Nanobody mutations against a Paracoccus DUF3168 domain-containing protein

The surface covered by the nanobody is a stretch of β-strands and adjoining loops on a DUF3168 domain-containing protein from Paracoccus, where nonpolar side chains lie beside acidic and basic ones. All structures and binding outcomes described here are computed, and none has been measured.

Target sequence, possibly one domain of the protein: MLEPSLALQTAVGDALAASPAVTAHVAPERIRAGSIRPEFMPAILLPAGNVEILGRAASGQTVAEVSLILHLWAVQDSSDVAQEIAGAVLAVLMDAPPAAGFWFDEWDRPSLAWVPDPDPAQSHSHAAIKLRAVIRWRAI

Starting nanobody sequence: DVQLQASGGGSVQAGGSLRLSCVASQNLDIFSSLGWYRQVPGSQRERVALIIAGDIFYAGSVEGRFTISRDNAKNSIYLQMNNLKPEDSAVYYCRAFRGGAYWGQGTQVTVSS

Structure prediction before any mutation:
Amino acid sequence: MLEPSLALQTAVGDALAASPAVTAHVAPERIRAGSIRPEFMPAILLPAGNVEILGRAASGQTVAEVSLILHLWAVQDSSDVAQEIAGAVLAVLMDAPPAAGFWFDEWDRPSLAWVPDPDPAQSHSHAAIKLRAVIRWRAI
Amino acid sequence: DVQLQASGGGSVQAGGSLRLSCVASQNLDIFSSLGWYRQVPGSQRERVALIIAGDIFYAGSVEGRFTISRDNAKNSIYLQMNNLKPEDSAVYYCRAFRGGAYWGQGTQVTVSS
């Protein structure tokens, strides 16, 4: 049985890990589910998303609205590395990523907000990237 | 390129009705999703009604009061809004989706007590 937020999280994570522009900066093992602040940076975190089941289509497919907030963490320095990573991530996610076992009916272009770090002594850059989709899938 | 033109907004008393129209510049069958969203100033745009592969899905707050429909011959989608409430006041946007979102310019609906 498919859980929609995990399905979207996996598709997004796989697409980012497959991007040379992203992985030039972020090791694939640091593109993961998990806590909001990572031990090791740069990192891309995909916390559990929000799901609203919209209903069942006449074909028997289930339709859901799913949203995720992707978190990018990087050390802030004079090299603009956080902005370069953000640009690479946005480029991948301008279009719906490849999906396995489900289909996209809607994919919103991502929105990005830079989040102030509550511990400014650490000199970290933090971006929150909101993703929203409508997906459908069929039970076997 | 796809263009959507929304119309039919206006001012009504609570309990009244309005019918919104949205005309697409292309055949509706090319879109995976068609629908209506609404936005109150200061809030995020919210889903009202969608048509996905012939199936219809409503937001809970409008179910039973609003009806979305389409007319392929006129390249148009409609939102019939009955028993309107003041909380339905918003700018209503039609949306069509095919790999990306196409939005109408919006039409204002104002419901007074």

Numbering is sequential along each chain and follows no antibody scheme. In the starting model, the nanobody's CDR2 lies against target L54, G55, A57, A58, V63 and D105, its CDR1 and CDR3 converge on target E106, and framework R47 forms salt bridges with target E52 and E65. Every mutation is in the nanobody, and each variant is built on and compared with the best design so far, called the incumbent.

The CDR2 combination L50Y, D55Q and F57W is predicted to be severely damaging. In the incumbent, L50 grazes target L54, E106 and V134, D55 rests on target A57 and A58 and hydrogen-bonds to the A58 backbone, and F57 lies on target L54, G55 and V63. The variant cannot be placed reliably. Larger side chains may crowd this surface, but no single mutation can be blamed.

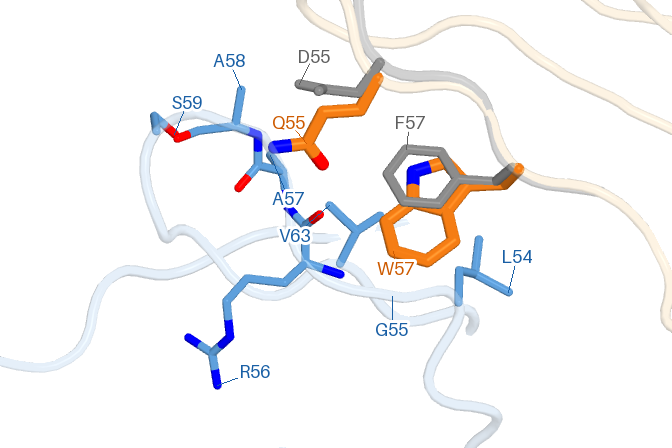
F57W and D55Q laid onto the incumbent's pose near target L54 to S59 and V63, with old side chains gray, new ones orange and target residues blue. Here and below, any dashes link polar atoms that lie close in one sampled model; only those that persist from model to model count as bonds in the text.

F57S alone is expected to give a far weaker binder, and no dependable binding mode emerges. The phenyl ring covers target L54, G55 and V63, where the glycine's lack of a side chain allows a flat group to approach closely. Small, polar serine presumably leaves this patch exposed.

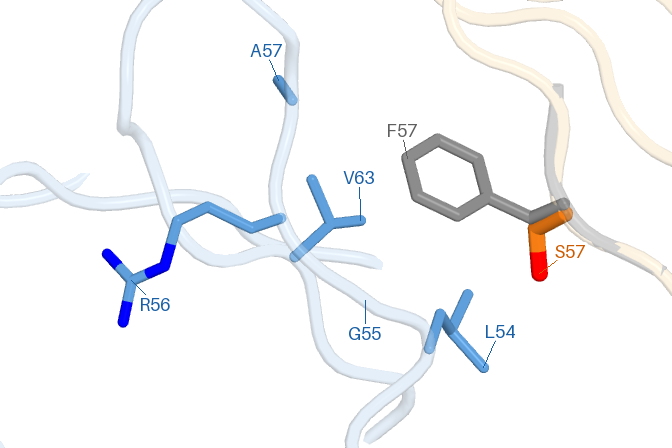
F57S laid onto the incumbent's pose beside target L54, G55 and V63.

Combining F57P in CDR2 with R95K and F97T in CDR3 is predicted to be highly damaging. Besides the ring at 57, this alters R95, which pairs with target E106 and D108, and F97, which leans on target D105, E106 and W107. The variant's placement is uncertain. Losing F57 could be enough, given the serine result, but the three effects cannot be separated.

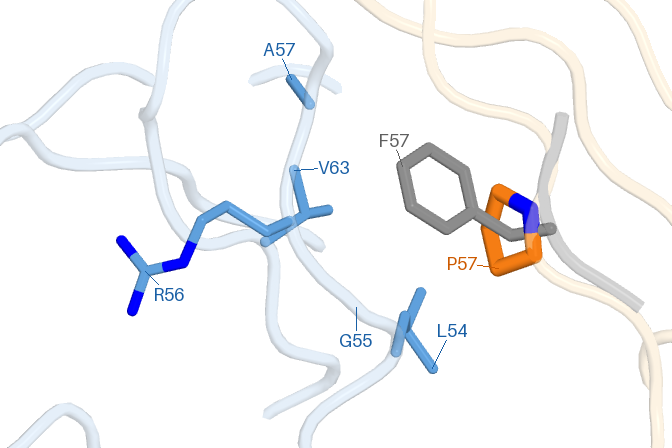
F57P laid onto the incumbent's pose near target L54, G55 and V63.

With F57V, a much weaker binder is expected, again without a credible pose. Valine is nonpolar but short and branched, and probably cannot span target L54, G55 and V63 as the ring does. Hydrophobicity alone seems insufficient here.

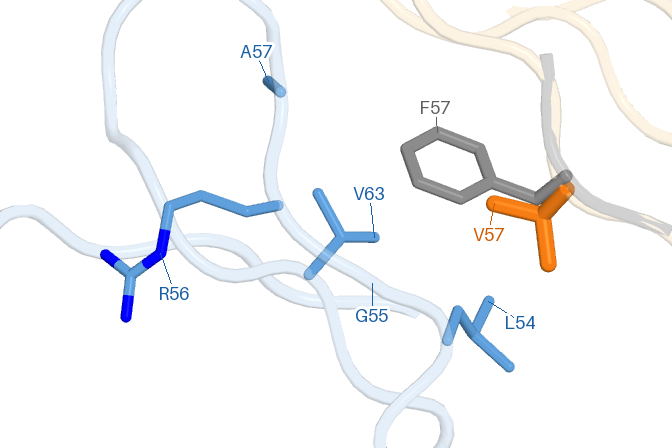
F57V laid onto the incumbent's pose facing target L54, G55 and V63.

F97S, in CDR3, is predicted to be strongly advantageous. Phenylalanine touches target D105, E106 and W107, whereas serine keeps only E106, against which the nanobody's R95 now also settles. A bulky nonpolar ring may suit this acidic stretch poorly, although the contacts do not fully explain so large a gain. The variant becomes the incumbent.

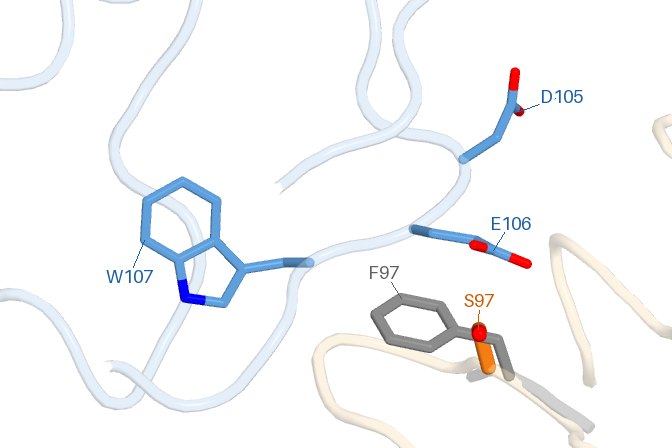
F97S beside target D105, E106 and W107.

A variant carrying S32A, I52R and R95S is expected to bind far more weakly. In the incumbent, S32 of CDR1 hydrogen-bonds to the backbone of target D105, I52 of CDR2 rests against that residue, and R95 forms salt bridges with target E106 and D108 while lying near the like charge of target R132. The variant has no trustworthy pose. It gives up a hydroxyl, a nonpolar side chain and the salt bridges together, so the cause is unresolved.

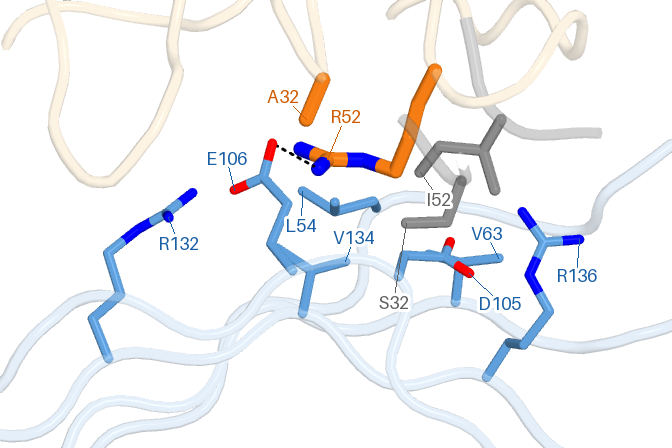
I52R and S32A near target D105, E106, R132, V134 and R136.

L50I is predicted to be tolerated, with no appreciable change. This CDR2 leucine sits against target E106, and isoleucine only brushes target L54, E106 and V134. The two have the same size and nonpolar character, and their branching seems to matter little. The incumbent keeps L50.

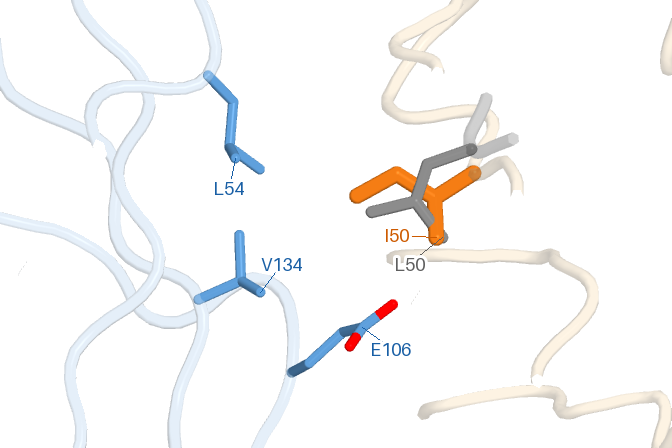
L50I near target L54, E106 and V134.

For S32D, the predicted effect is very damaging. Serine lies against target D105 and hydrogen-bonds to its backbone, while aspartate loses the bond and makes only glancing contact. A carboxylate cannot donate a hydrogen bond as the hydroxyl can, and is probably repelled by target D105 and E106.

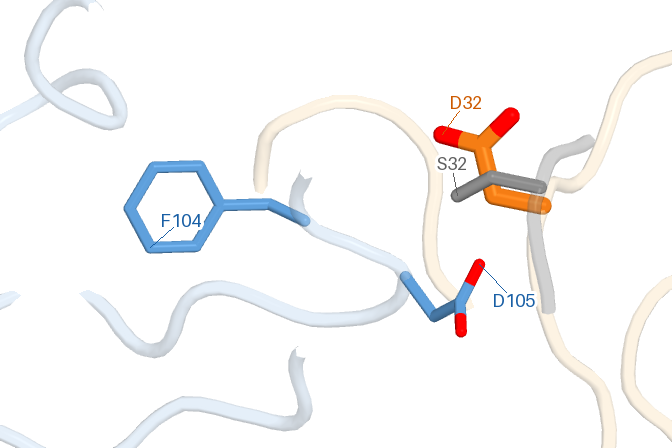
S32D next to target F104 and D105.

A53S, in CDR2, is expected to produce a stronger binder. Alanine scarcely reaches target R136, whereas serine hydrogen-bonds to target D105, and the pose shifts. The nanobody's S32 trades its bond to the target D105 backbone for a hydrogen bond and close contact with E106. Its S33 gains a backbone hydrogen bond to E106 but no longer nestles against it, and framework Y37 loses its bond to the same glutamate. The gain may reflect both the added hydroxyl and this rearrangement, and S53 is carried forward.

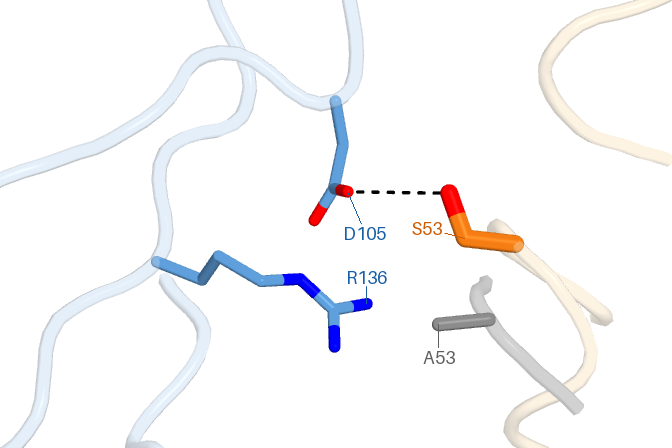
A53S with target D105 and R136.

Together, L34V, R95Q and S97R are predicted to be advantageous. Position 34, in CDR1, has no persistent target contact with either residue. In the shifted pose R95 has lost its salt bridges but remains near target R132, and glutamine removes that like-charge pairing without adding contacts. At 97, serine's hydrogen bond to target E106 gives way to an arginine that lies along target E106 and R132 and forms a salt bridge with D108. Both R97 and framework R47 are now near the positive charge of target R132. The cation may be better placed at 97 than at 95, though this variant cannot apportion the credit. All three mutations enter the incumbent.

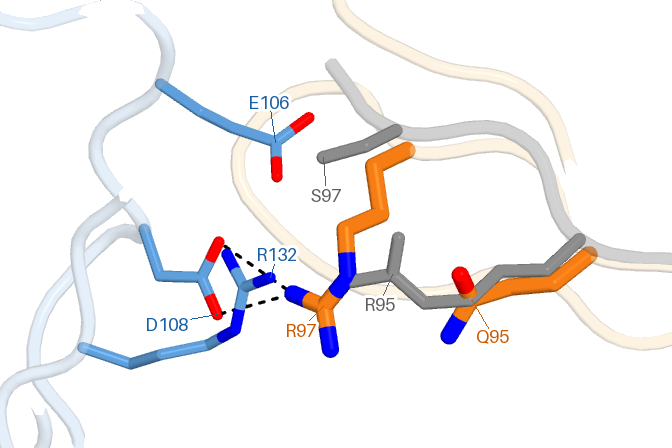
S97R and R95Q near target E106, D108 and R132.

D55I, R97Y and G99W in combination are expected to yield a far weaker binder. The incumbent's D55 touches target A57, hydrogen-bonds to the A58 backbone and now pairs with target R136. R97 pairs with target D108, and G99 of CDR3 shares a main-chain hydrogen bond with target R109. The variant cannot be positioned with confidence. Removing both salt bridges and replacing a flexible glycine with tryptophan could each contribute.

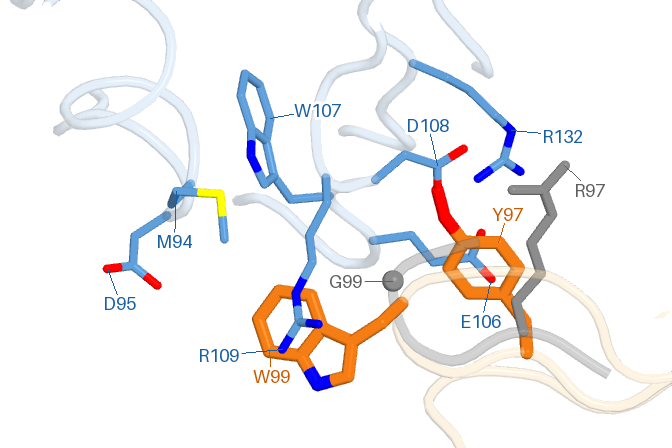
R97Y and G99W near target E106 to R109 and R132.

I52F is predicted to be severely damaging. Isoleucine fits against target D105, E106 and V134, but with phenylalanine the nanobody is modelled in a different pose, where the ring meets target D14, A15, A18 and P98. The likely reading is that the original space is too tight for the ring, and that the new contacts do not compensate.

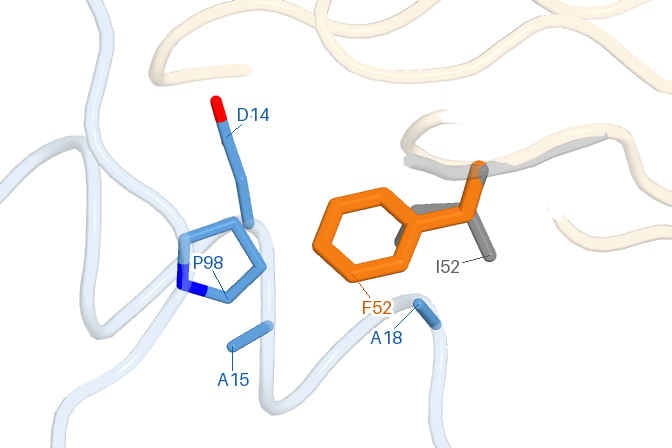
I52F near target D14, A15, A18 and P98, with the incumbent laid onto the variant's pose.

Returning position 97 to serine, R97S, is expected to give a much weaker binder. Serine hydrogen-bonds to target E106 but lacks the salt bridge to D108 and the contact with R132, and the nanobody's S33 loses its backbone bond to E106. This isolates the value of R97 in the present background. Serine's earlier predicted advantage was over phenylalanine, with R95 still present, which suggests that these acids favor a CDR3 arginine within reach.

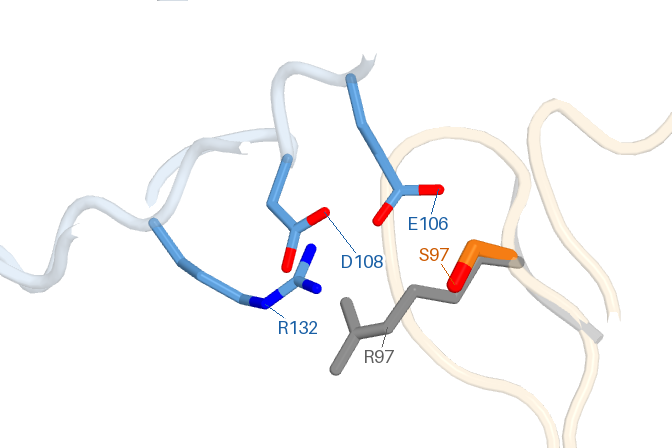
R97S beside target E106, D108 and R132.

S53Y is predicted to be highly damaging. Serine hydrogen-bonds to target D105, and no convincing pose is found with tyrosine. Although tyrosine also has a hydroxyl, it sits beyond a large ring that probably does not fit between target D105 and R136.

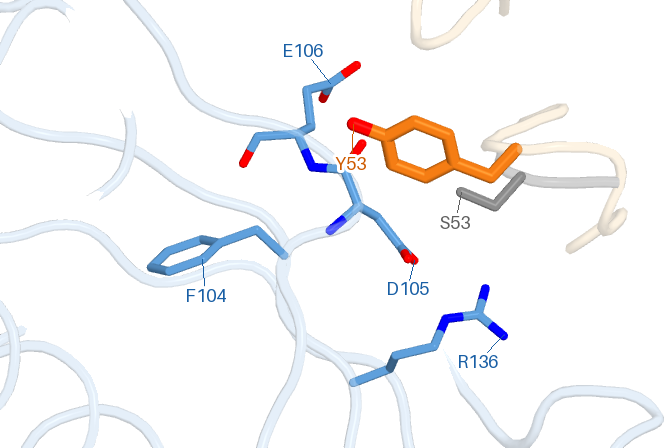
S53Y laid onto the incumbent's pose near target F104, D105, E106 and R136.

S53T is predicted to be tolerated, leaving binding about the same. Threonine exchanges the hydrogen bond to target D105 for contact with target R136, and framework R47 loses its contact with target L54. The hydrogen bond thus seems replaceable, provided the side chain stays small. The incumbent retains serine.

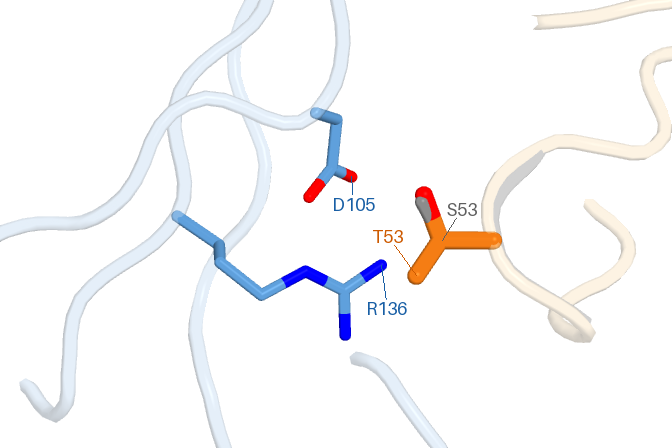
S53T with target D105 and R136.

A far weaker binder is expected from F57D. By now the incumbent's ring covers target L54, G55, R56, A57 and V63, and the aspartate variant has no reliable placement. As with serine and valine, the broad nonpolar face is gone, and the nearby target R56 apparently does not make a negative charge worthwhile.

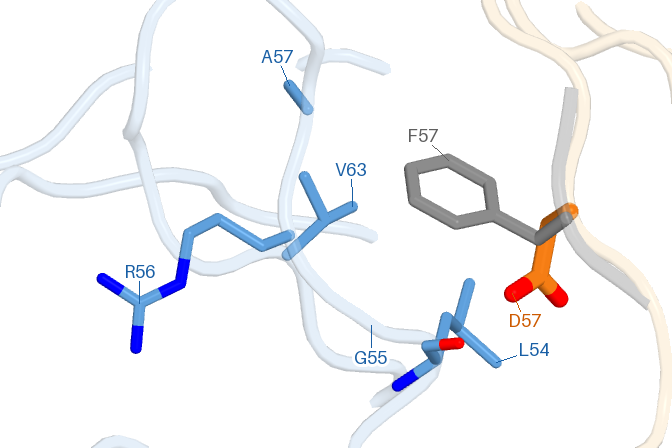
F57D laid onto the incumbent's pose near target L54 to A57 and V63.

Y102F, in CDR3, is predicted to be tolerated, with neither gain nor loss. Tyrosine only skims target R109 and phenylalanine makes no lasting contact, so the hydroxyl appears to contribute little. The incumbent is unchanged.

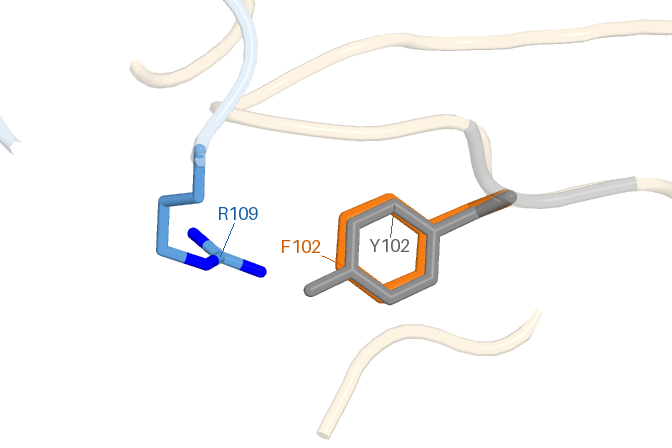
Y102F near target R109.

The best design overall carries L34V, A53S, R95Q and F97R relative to the start. It is expected to be a far stronger binder than the starting nanobody, and its interface is modelled with confidence.

Final nanobody sequence: DVQLQASGGGSVQAGGSLRLSCVASQNLDIFSSVGWYRQVPGSQRERVALIISGDIFYAGSVEGRFTISRDNAKNSIYLQMNNLKPEDSAVYYCQARRGGAYWGQGTQVTVSS

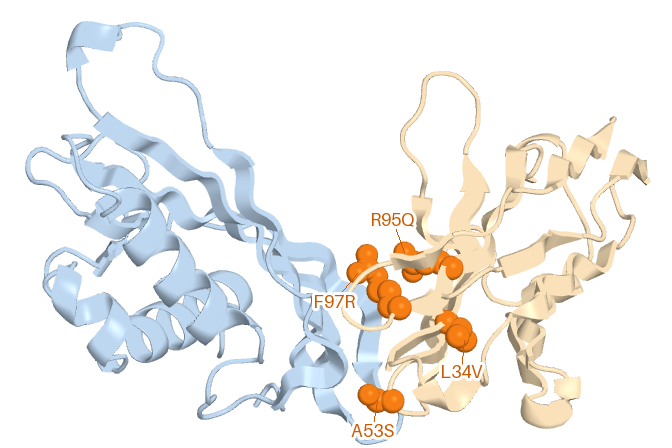
The final complex, with the target pale blue, the nanobody pale orange and side chains that differ from the start as orange spheres.

For this target, the predictions favor a phenylalanine at nanobody position 57 over the patch from target L54 to A57 and V63, and a compact isoleucine at 52 against target D105, E106 and V134. Around the acidic D105 and E106 they favor small hydroxyl residues: serine at 32, and serine or threonine at 53. With glutamine at 95, they favor arginine at 97 to reach target D108, despite the nearby R132.

The final model also keeps nanobody S33 bonded to target E106, R47 paired with target E52 and E65, D55 paired with target R136, and the backbones of R98 and G99 bonded to target R109, although none of these positions is tested alone. Positions 50 and 102 accept conservative changes. The predictions argue against small or acidic replacements at 57, a negative charge at 32, and aromatic rings at 52, 53 or 97.